Student: The target is outer membrane lipoprotein Blc from Rikenellaceae.

Target sequence: MMEQDTIQNFDLKRYLGKWYEIARLDNRFERGLYAVTAEYSMRRDGKVRVVNSGRRGAPDGPVSRAEGKAKPGAPDDPRKPGFLKVSFFWIFYSPYYILEIDPDYQYVLVGGKNRKYLWILSRKPTLPQDITRRLIDKARQSGFDTSGLLFTEQSERTVY

Starting minibinder: DYEALDPTKTEEELEKMSENGALEYFEKMYEKLKKRPGATPEILELYEKKLENMRIYFEDLNQ

The predicted pose of the binder on its target:
Amino acid sequence: MMEQDTIQNFDLKRYLGKWYEIARLDNRFERGLYAVTAEYSMRRDGKVRVVNSGRRGAPDGPVSRAEGKAKPGAPDDPRKPGFLKVSFFWIFYSPYYILEIDPDYQYVLVGGKNRKYLWILSRKPTLPQDITRRLIDKARQSGFDTSGLLFTEQSERTVY
Amino acid sequence: DYEALDPTKTEEELEKMSENGALEYFEKMYEKLKKRPGATPEILELYEKKLENMRIYFEDLNQ
């Protein structure tokens, strides 16, 4: 169902690199984390390497890092390029729905399984409020409950 | 990675497993890892963390 809400014109190569987490629906894997980033790069096997980093307890706290991998969610359907699958636990993949991205690949709205996961990511550690509001509205249109959205504290000196 | 522990299985073969089958499989691989001479405490802790995170994720999805 959320697969139909994913963007239909997605270029993976342009998506690679570092993204700062601006906001999230809180989840057990990120609870207590600050300065959260995601970095995407190509693996030799053709999958995408995913490195999620953050700081535990405070923006300058101990580093928390997890490495995973991603692949197309529907590789045989060219109408769903914005649907990916991501795994941090060996062979278990979870859906990764790119719901909205700007033409310059500077900010993105990402949804996850059962509408329990939601992220707003940006190439910069900040995002203008009007853009953030539009992404939240898009998430609501896609059926997410955004009342518990947590805005992630970022640091200018975040380097992982 | 699991591939370093069991090169006889492909990712596709493992992806067909049920949640309980996957947990059982990786628990068995962890028991084999503990018996290997190169299994440092750091490597064992990393593997244990992945198993626990997998259990948590499946638990959250089934609520």
């Amino acid at each position: 169902m959320m697969e139909q809400d994913t963007i239909q014109n997605f270029d993976l190569k342009r998506y690679l690199g570092k993204w700062y987490e601006i906001a999230r629906l809180d989840n057990r894997f990120e609870r207590g984390l600050y300065a959260v980033t995601a970095e995407y790069s190509m693996r030799r096997d053709g999958k995408v390497r995913v490195v999620n980093s953050g700081r535990r307890g405070a923006p300058d706290g101990p580093v928390s890092r997890a490495e995973g991998k991603a692949k197309p969610g529907a590789p045989d359907d060219p109408r769903k390029p914005g649907f990916l699958k991501v795994s941090f636990f060996w062979i278990f993949y979870s859906p990764y729905y790119i719901l909205e991205i700007d033409p310059d690949y500077q900010y993105v709205l990402v949804g996850g399984k059962n509408r329990k996961y939601l992220w707003i990511l940006s190439r910069k550690p900040t995002l203008p409020q009007d853009i953030t509001r539009r992404l939240i509205d898009k998430a609501r249109q896609s059926g997410f409950d955004t009342s518990g959205l947590l805005f992630t504290e970022q640091s200018e000196r975040t380097v992982y | 990675d699991y591939e370093a522990l069991d090169p006889t299985k492909t990712e596709e073969e493992l992806e067909k497993m049920s949640e309980n089958g996957a947990l059982e499989y990786f628990e068995k691989m962890y028991e084999k890892l503990k018996k290997r001479p190169g299994a440092t405490p750091e490597i064992l802790e990393l593997y244990e963390k992945k198993l626990e995170n997998m259990r948590i994720y499946f638990e959250d999805l089934n609520q």

Tutor: Every structure and outcome here comes from prediction, with no affinity measured.

Student: The first round is Glu11→Lys/Asp60→Glu. Binder Glu11 forms salt bridges with target Lys47 and Lys69 and touches Ile91, while binder Asp60 pairs with target Arg28. What happens?

Tutor: It is a predicted loss, so the starting design remains the parent, the one we build on. The model cannot place the variant reliably. Putting lysine near two target lysines may cause repulsion, though neither mutation is isolated.

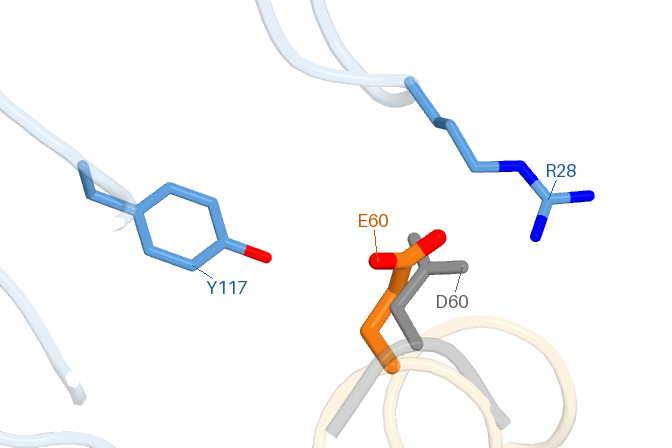
Asp60→Glu is overlaid on the parent's pose, with the old side chain gray, the new one orange, and target Arg28 and Tyr117 blue. Each close-up shows one of several predicted models, with close polar atoms joined by dashes; a bond that most other predictions lack is treated as absent in the text.

Student: What about Glu11→Asp/Glu15→Tyr? Both glutamates sit in the first helix and touch target Ile91, and the second also pairs with target Lys71.

Tutor: That brings a large predicted gain and becomes the parent. Both new residues touch target Ile91 without the salt bridges, and binder Tyr2 and Leu5 pick up contacts. Packing around this hydrophobic spot may matter more than those charge pairs.

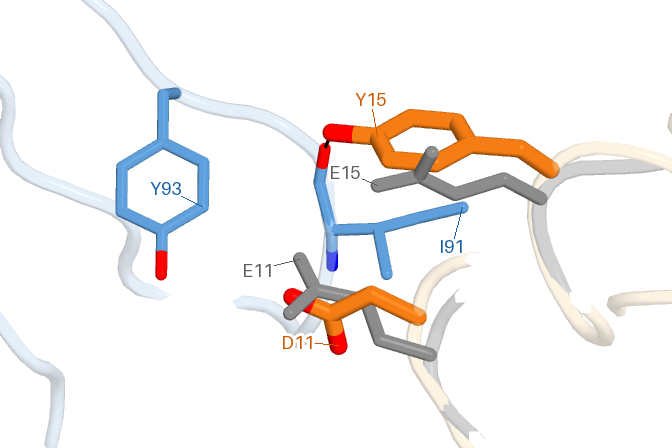
Glu11→Asp/Glu15→Tyr appears by target Ile91 and Tyr93, with the old binder overlaid on the new pose.

Student: Next is Tyr2→Gln/Phe58→Val. Binder Tyr2, in the opening loop, lies against target Arg49 and Glu67; binder Phe58, in the third helix, meets target Phe92.

Tutor: The pair is predicted to be harmful. Neither replacement keeps a steady contact, suggesting that the smaller side chains cannot cover what the rings do.

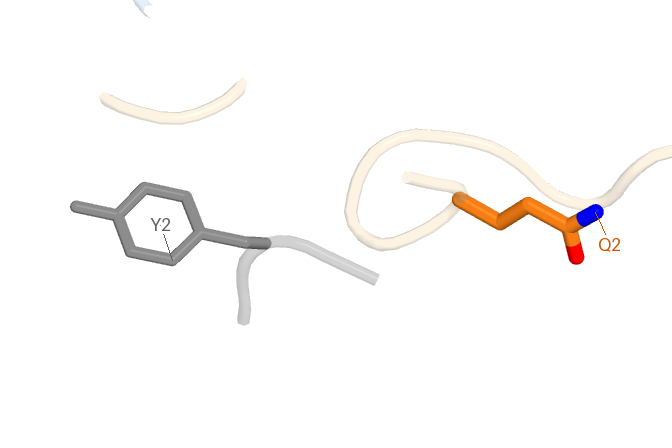
Tyr2→Gln is shown with the old binder overlaid on the new pose and no target residue close enough to draw.

Student: And Leu5→Tyr/Tyr47→Leu? Binder Leu5 touches target Glu67 and makes a backbone hydrogen bond to target Trp90, against which binder Tyr47 rests.

Tutor: By the model, this is less likely to bind. Binder Tyr5 reaches target Trp90 and Ile91, but binder Leu47 only grazes the tryptophan. The new loop contacts may not repay the lost aromatic packing.

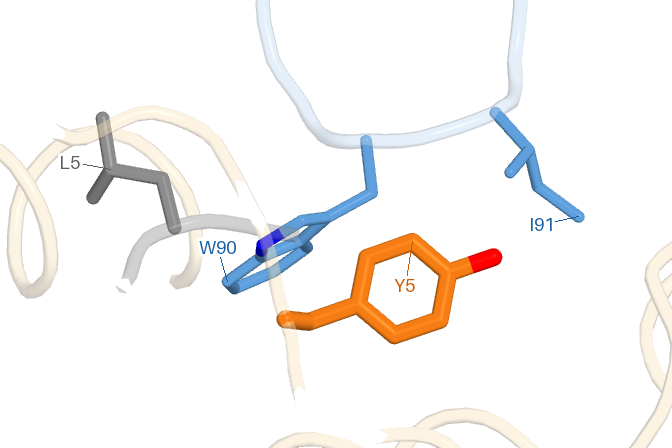
Leu5→Tyr appears beside target Trp90 and Ile91, with the old binder overlaid on the new pose.

Student: How does Glu3→Trp/Lys50→Asp fare? Binder Glu3 pairs with target Arg44. Binder Lys50 forms a salt bridge with target Glu67, hydrogen-bonds to the target backbone at Glu67 and Phe88, and touches Phe89 and Trp90.

Tutor: The predicted loss is large. The binder shifts, and both new residues touch only target Phe89. Aspartate is short and negative, probably a poor substitute for lysine among backbone oxygens and a glutamate, though the tryptophan may share the blame.

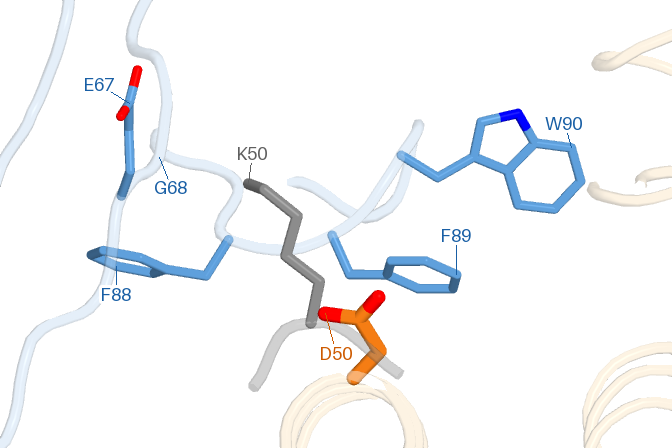
Lys50→Asp is shown with target Glu67, Gly68, Phe88, Phe89 and Trp90.

Student: Phe26→Trp/Leu51→Asn changes residues in the second and third helices that both lean on target Trp90. What follows?

Tutor: It is predicted to be very harmful, and no dependable pose emerges. A bulkier ring on one side and a polar amide on the other could spoil the hydrophobic seat for that tryptophan.

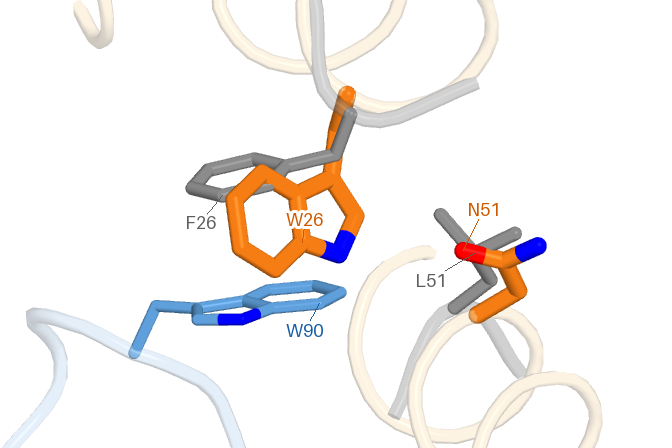
Phe26→Trp/Leu51→Asn is overlaid on the parent's pose beside target Trp90.

Student: What of Leu5→Gln/Asp60→Arg? The leucine contacts target Glu67 and Trp90, and the aspartate pairs with target Arg28.

Tutor: The model finds this far less likely to bind and cannot settle on a placement. Arginine facing arginine is a plausible cause, as is losing the leucine's packing.

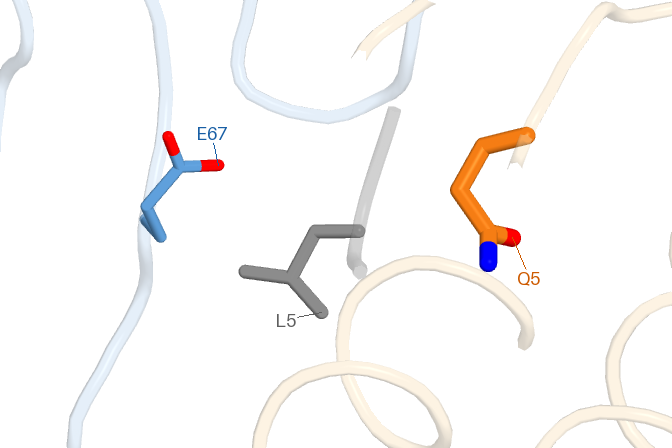
Leu5→Gln is overlaid on the parent's pose near target Glu67.

Student: Then comes Lys49→Arg/Asp60→Glu, in the third helix. The lysine touches target Ala66, and the aspartate still pairs with target Arg28.

Tutor: This is a predicted gain, and both mutations carry forward. Binder Arg49 keeps target Ala66 and adds a hydrogen bond to target Ser64, despite the nearby positive charge of target Arg56. Binder Glu60 rests against target Arg28 without the salt bridge. The added hydrogen bond may help, but the credit cannot be divided.

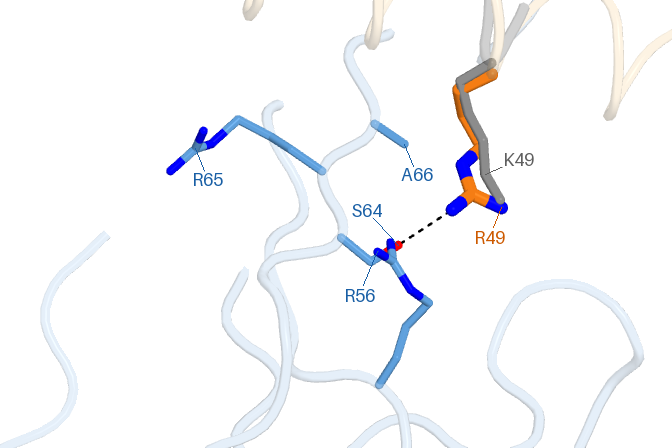
Lys49→Arg is shown with target Arg56, Ser64, Arg65 and Ala66.

Student: And Tyr2→Arg/Asp6→Met/Asn53→Gln? The tyrosine touches target Arg49, Val51 and Glu67, the aspartate pairs with target Arg43, and the asparagine meets target Phe29 and Phe89.

Tutor: A large loss is predicted, with no trustworthy pose to inspect. Making the opening loop more positive beside target arginines may be part of the trouble.

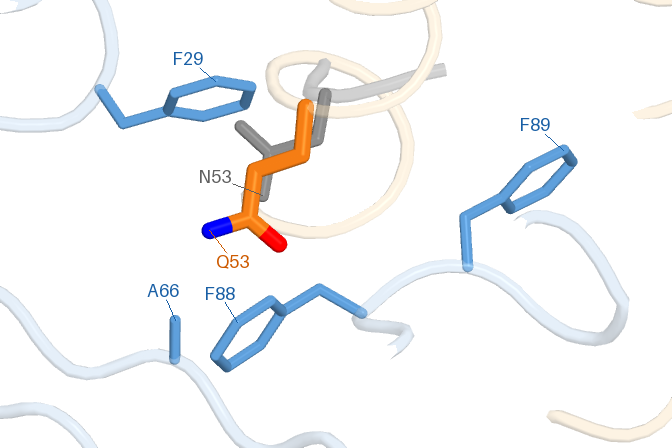
Asn53→Gln is shown with target Phe29, Ala66, Phe88 and Phe89.

Student: What does Thr10→Ser/Met54→Gly do? The loop threonine has no stable contact, while the methionine, in the third helix, lies against target Phe89 and Trp90.

Tutor: It is predicted to be harmless, and the parent stays. Binder Gly54 hardly reaches target Phe89, but the pose shifts, bringing binder Ala22 to target Phe92 and binder Leu23 to target Phe89. The second helix may be compensating for the missing methionine.

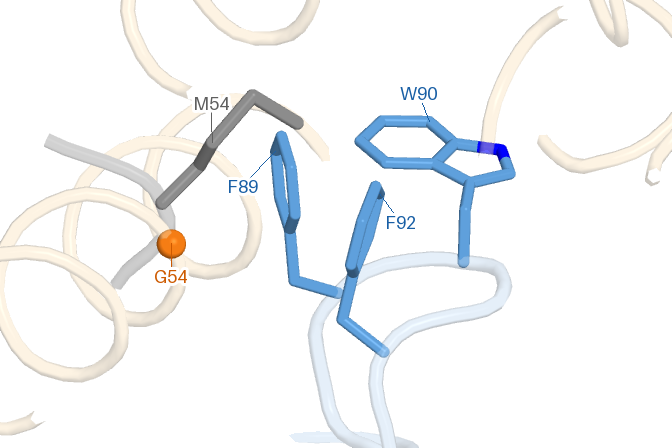
Met54→Gly is shown with target Phe89, Trp90 and Phe92.

Student: Next is Glu3→Asp/Thr8→Lys/Leu51→Ile. The glutamate pairs with target Arg44, the threonine has no steady partner, and the leucine touches target Trp90.

Tutor: Together they are predicted to be very harmful. The binder moves, its Asp3 pairs with target Arg43 and Lys69, and its Ile51 and Lys8 make no lasting contact. Isoleucine branches closer to the backbone than leucine and may fit poorly here, even though both are hydrophobic.

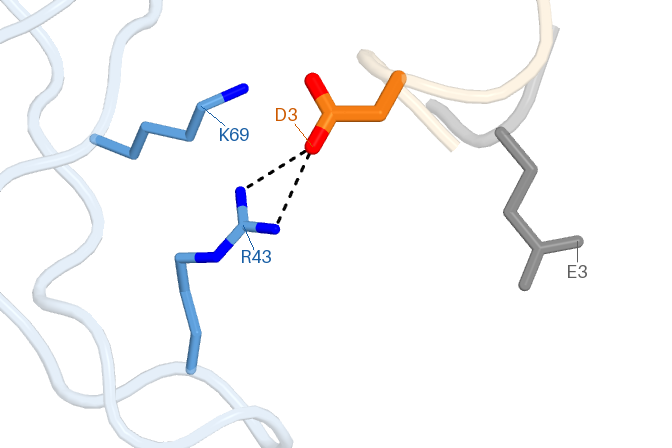
Glu3→Asp appears with target Arg43 and Lys69, with the old binder overlaid on the new pose.

Student: How about Leu5→Phe/Arg49→Lys? The leucine contacts target Glu67 and Trp90, and the arginine contacts target Ser64 and Ala66.

Tutor: This is much less likely to bind, by the model. Binder Phe5 finds no steady partner, binder Lys49 keeps only target Ala66, and binder Tyr2 and Glu3 lose contacts. A dislodged opening loop may compound the lost hydrogen bond to the serine.

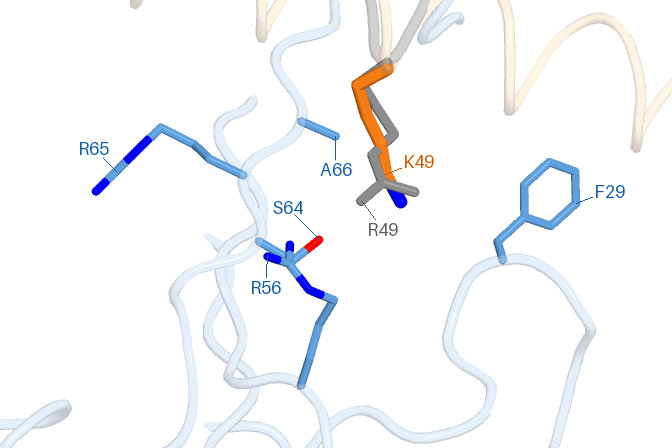
Arg49→Lys is shown with target Phe29, Arg56, Ser64, Arg65 and Ala66.

Student: And Thr8→Lys/Ala22→Val/Met54→Gly? Of these, only the methionine has steady contacts, with target Phe89 and Trp90.

Tutor: The trio is predicted to be helpful and becomes the parent. Binder Val22 meets target Phe89 and Phe92, while binder Gly54 just brushes the former and binder Lys8 stays free. Binder Leu23 and Phe26 also reach target Phe89, although the opening loop loses some contacts. Since the earlier glycine variant comes out even, valine plausibly adds useful packing once the methionine is gone, but it is not tested alone.

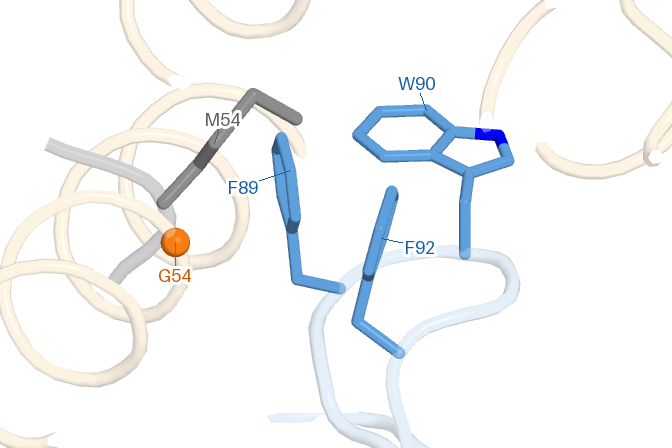
Met54→Gly appears beside target Phe89, Trp90 and Phe92.

Student: What about Ala4→Pro/Leu5→Phe/Arg49→Lys? Neither loop residue holds the target in this parent. The arginine hydrogen-bonds to target Ser64 and the backbone of target Phe29, and touches Ala66.

Tutor: The prediction is essentially unchanged, so the parent stays. Binder Pro4 has no partner, binder Phe5 grazes target Trp90, and binder Lys49 keeps only target Ala66. The arginine's hydrogen bonds seem dispensable here.

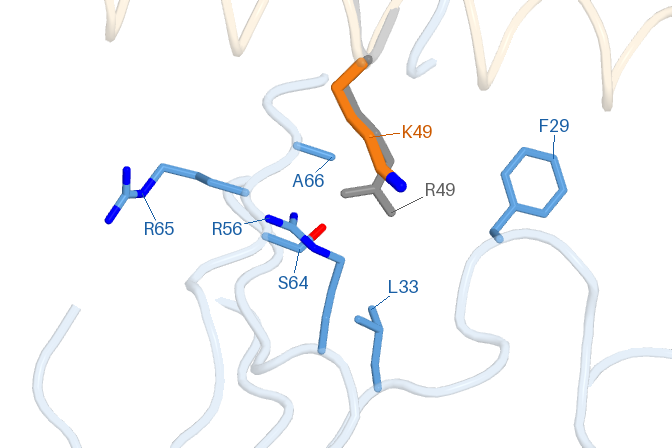
Arg49→Lys is shown with target Phe29, Leu33, Arg56, Ser64, Arg65 and Ala66.

Student: Then Ala39→Val/Glu59→Asp? The alanine sits in a loop without target contact, and the glutamate pairs with target Arg28.

Tutor: Neither gain nor loss is predicted. The valine stays unengaged and the aspartate keeps the salt bridge, so either acid appears to serve.

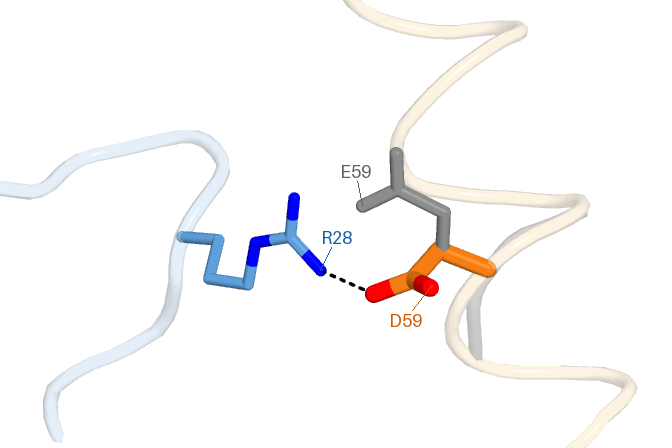
Glu59→Asp is shown with target Arg28.

Student: How does Asp11→Trp/Tyr15→Phe/Arg49→Thr fare? The aspartate touches target Ile91. The tyrosine lies against target Ile91 and Phe92 and hydrogen-bonds to the former's backbone. The arginine contacts target Phe29, Ser64 and Ala66.

Tutor: It gives a large predicted loss. Binder Trp11 reaches target Trp90 and Ile91, but binder Phe15 loses its hold and binder Thr49 retains only target Ala66. The missing tyrosine hydroxyl may matter, or the bulky tryptophan may displace the first helix.

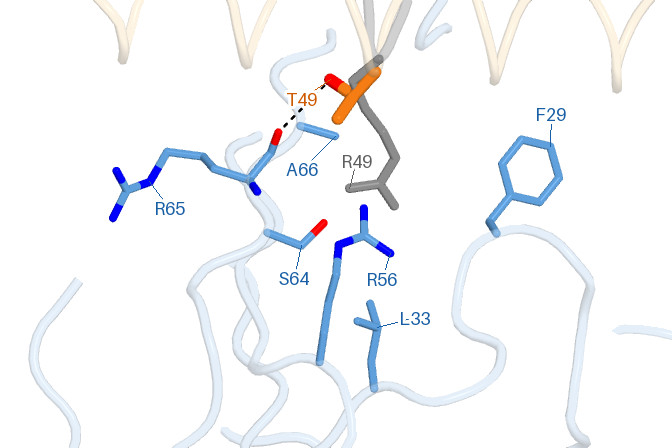
Arg49→Thr is shown with target Phe29, Leu33, Arg56, Ser64, Arg65 and Ala66.

Student: Leu5→Phe/Arg49→Lys returns on this parent, where the leucine has no steady contact and the arginine meets target Phe29, Ser64 and Ala66. What now?

Tutor: This time it is predicted to be harmless, though it is not kept. The phenylalanine brushes target Trp90, the lysine touches target Ala66, and binder Asp1 pairs with target Arg44. The earlier penalty may vanish because the leucine no longer has contacts to lose. A mutation's cost depends on its parent.

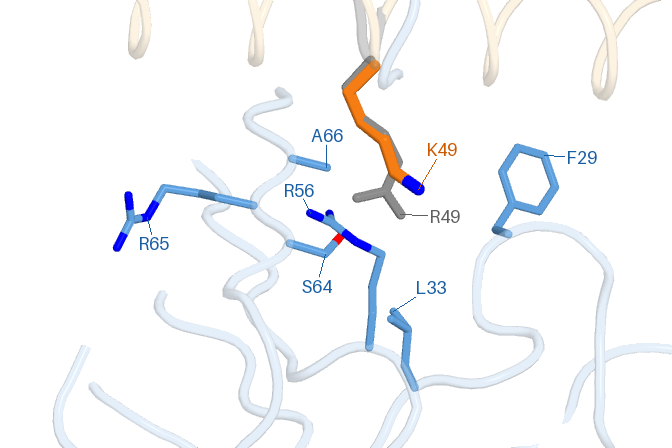
Arg49→Lys appears among target Phe29, Leu33, Arg56, Ser64, Arg65 and Ala66.

Student: And Glu24→Lys/Arg49→Lys? The glutamate, in the second helix, has no target partner, and the arginine's contacts are as before.

Tutor: By the model, this is about as likely to bind as the parent, which stays. Binder Lys24 makes no steady contact, and binder Lys49 again keeps just target Ala66, supporting the idea that either long, basic side chain works here.

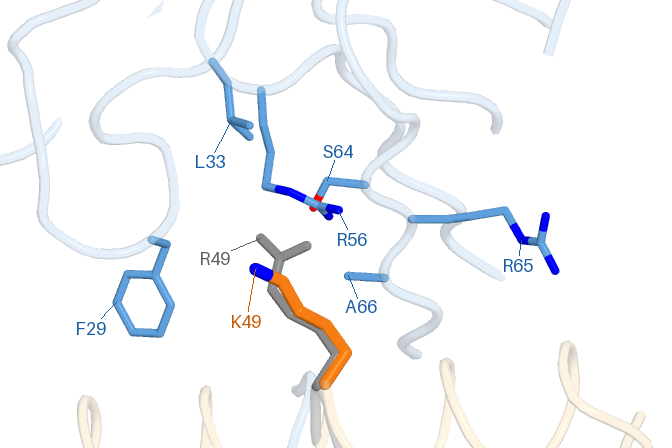
Arg49→Lys is drawn beside target Phe29, Leu33, Arg56, Ser64, Arg65 and Ala66.

Student: What about Gly54→Ala/Ile56→Ser? The glycine skims target Phe89, and the isoleucine rests on target Arg28 and Phe29.

Tutor: The predicted loss is large. Binder Ser56 scarcely reaches target Arg28. Binder Ala54 now meets target Phe89, while binder Val22 and Leu23 lose it. The added methyl may keep that ring from the second helix in this parent, but losing the isoleucine's packing could matter as much.

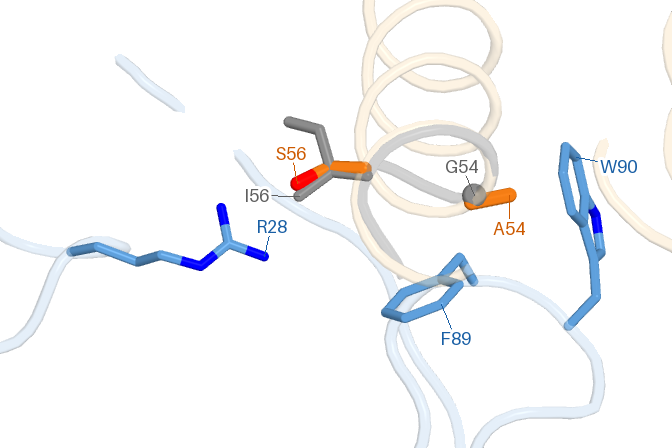
Gly54→Ala/Ile56→Ser appears with target Arg28, Phe89 and Trp90, with the old binder overlaid on the new pose.

Student: Which design comes out best overall?

Tutor: The one carrying Thr8→Lys/Glu11→Asp/Glu15→Tyr/Ala22→Val/Lys49→Arg/Met54→Gly/Asp60→Glu. It has a confidently modelled interface and a large predicted gain over the start.

Final sequence: DYEALDPKKTDEELYKMSENGVLEYFEKMYEKLKKRPGATPEILELYERKLENGRIYFEELNQ

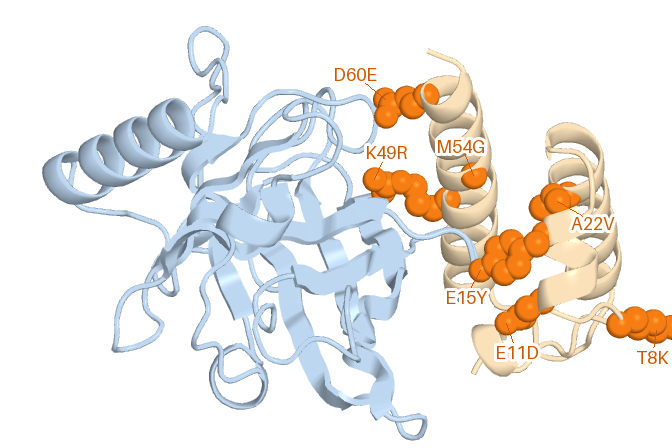
The final complex shows the target in pale blue and the binder in pale orange, with side chains that differ from the start as orange spheres.

Student: So what does this target want from a binder?

Tutor: The predictions favor hydrophobic packing around the target loop of Phe89, Trp90, Ile91 and Phe92. The binder supplies aromatic rings at Tyr15, Phe26, Tyr47, Tyr57 and Phe58, and aliphatic side chains at Leu14, Val22 and Leu23, with Gly54 apparently leaving room. Its Tyr15 also offers a hydrogen bond, beside the short Asp11.

Around that center, they favor binder Lys50 near target Glu67, binder Ile56 against target Arg28 and Phe29, an acid at binder position 59 facing target Arg28, and arginine or lysine at binder position 49.

They disfavor combinations that strip away aromatic contacts, put polar residues at binder positions 51 or 56, or reverse the charge at binder positions 11, 50 or 60. Because the mutations always come in groups, each single-position preference remains an inference.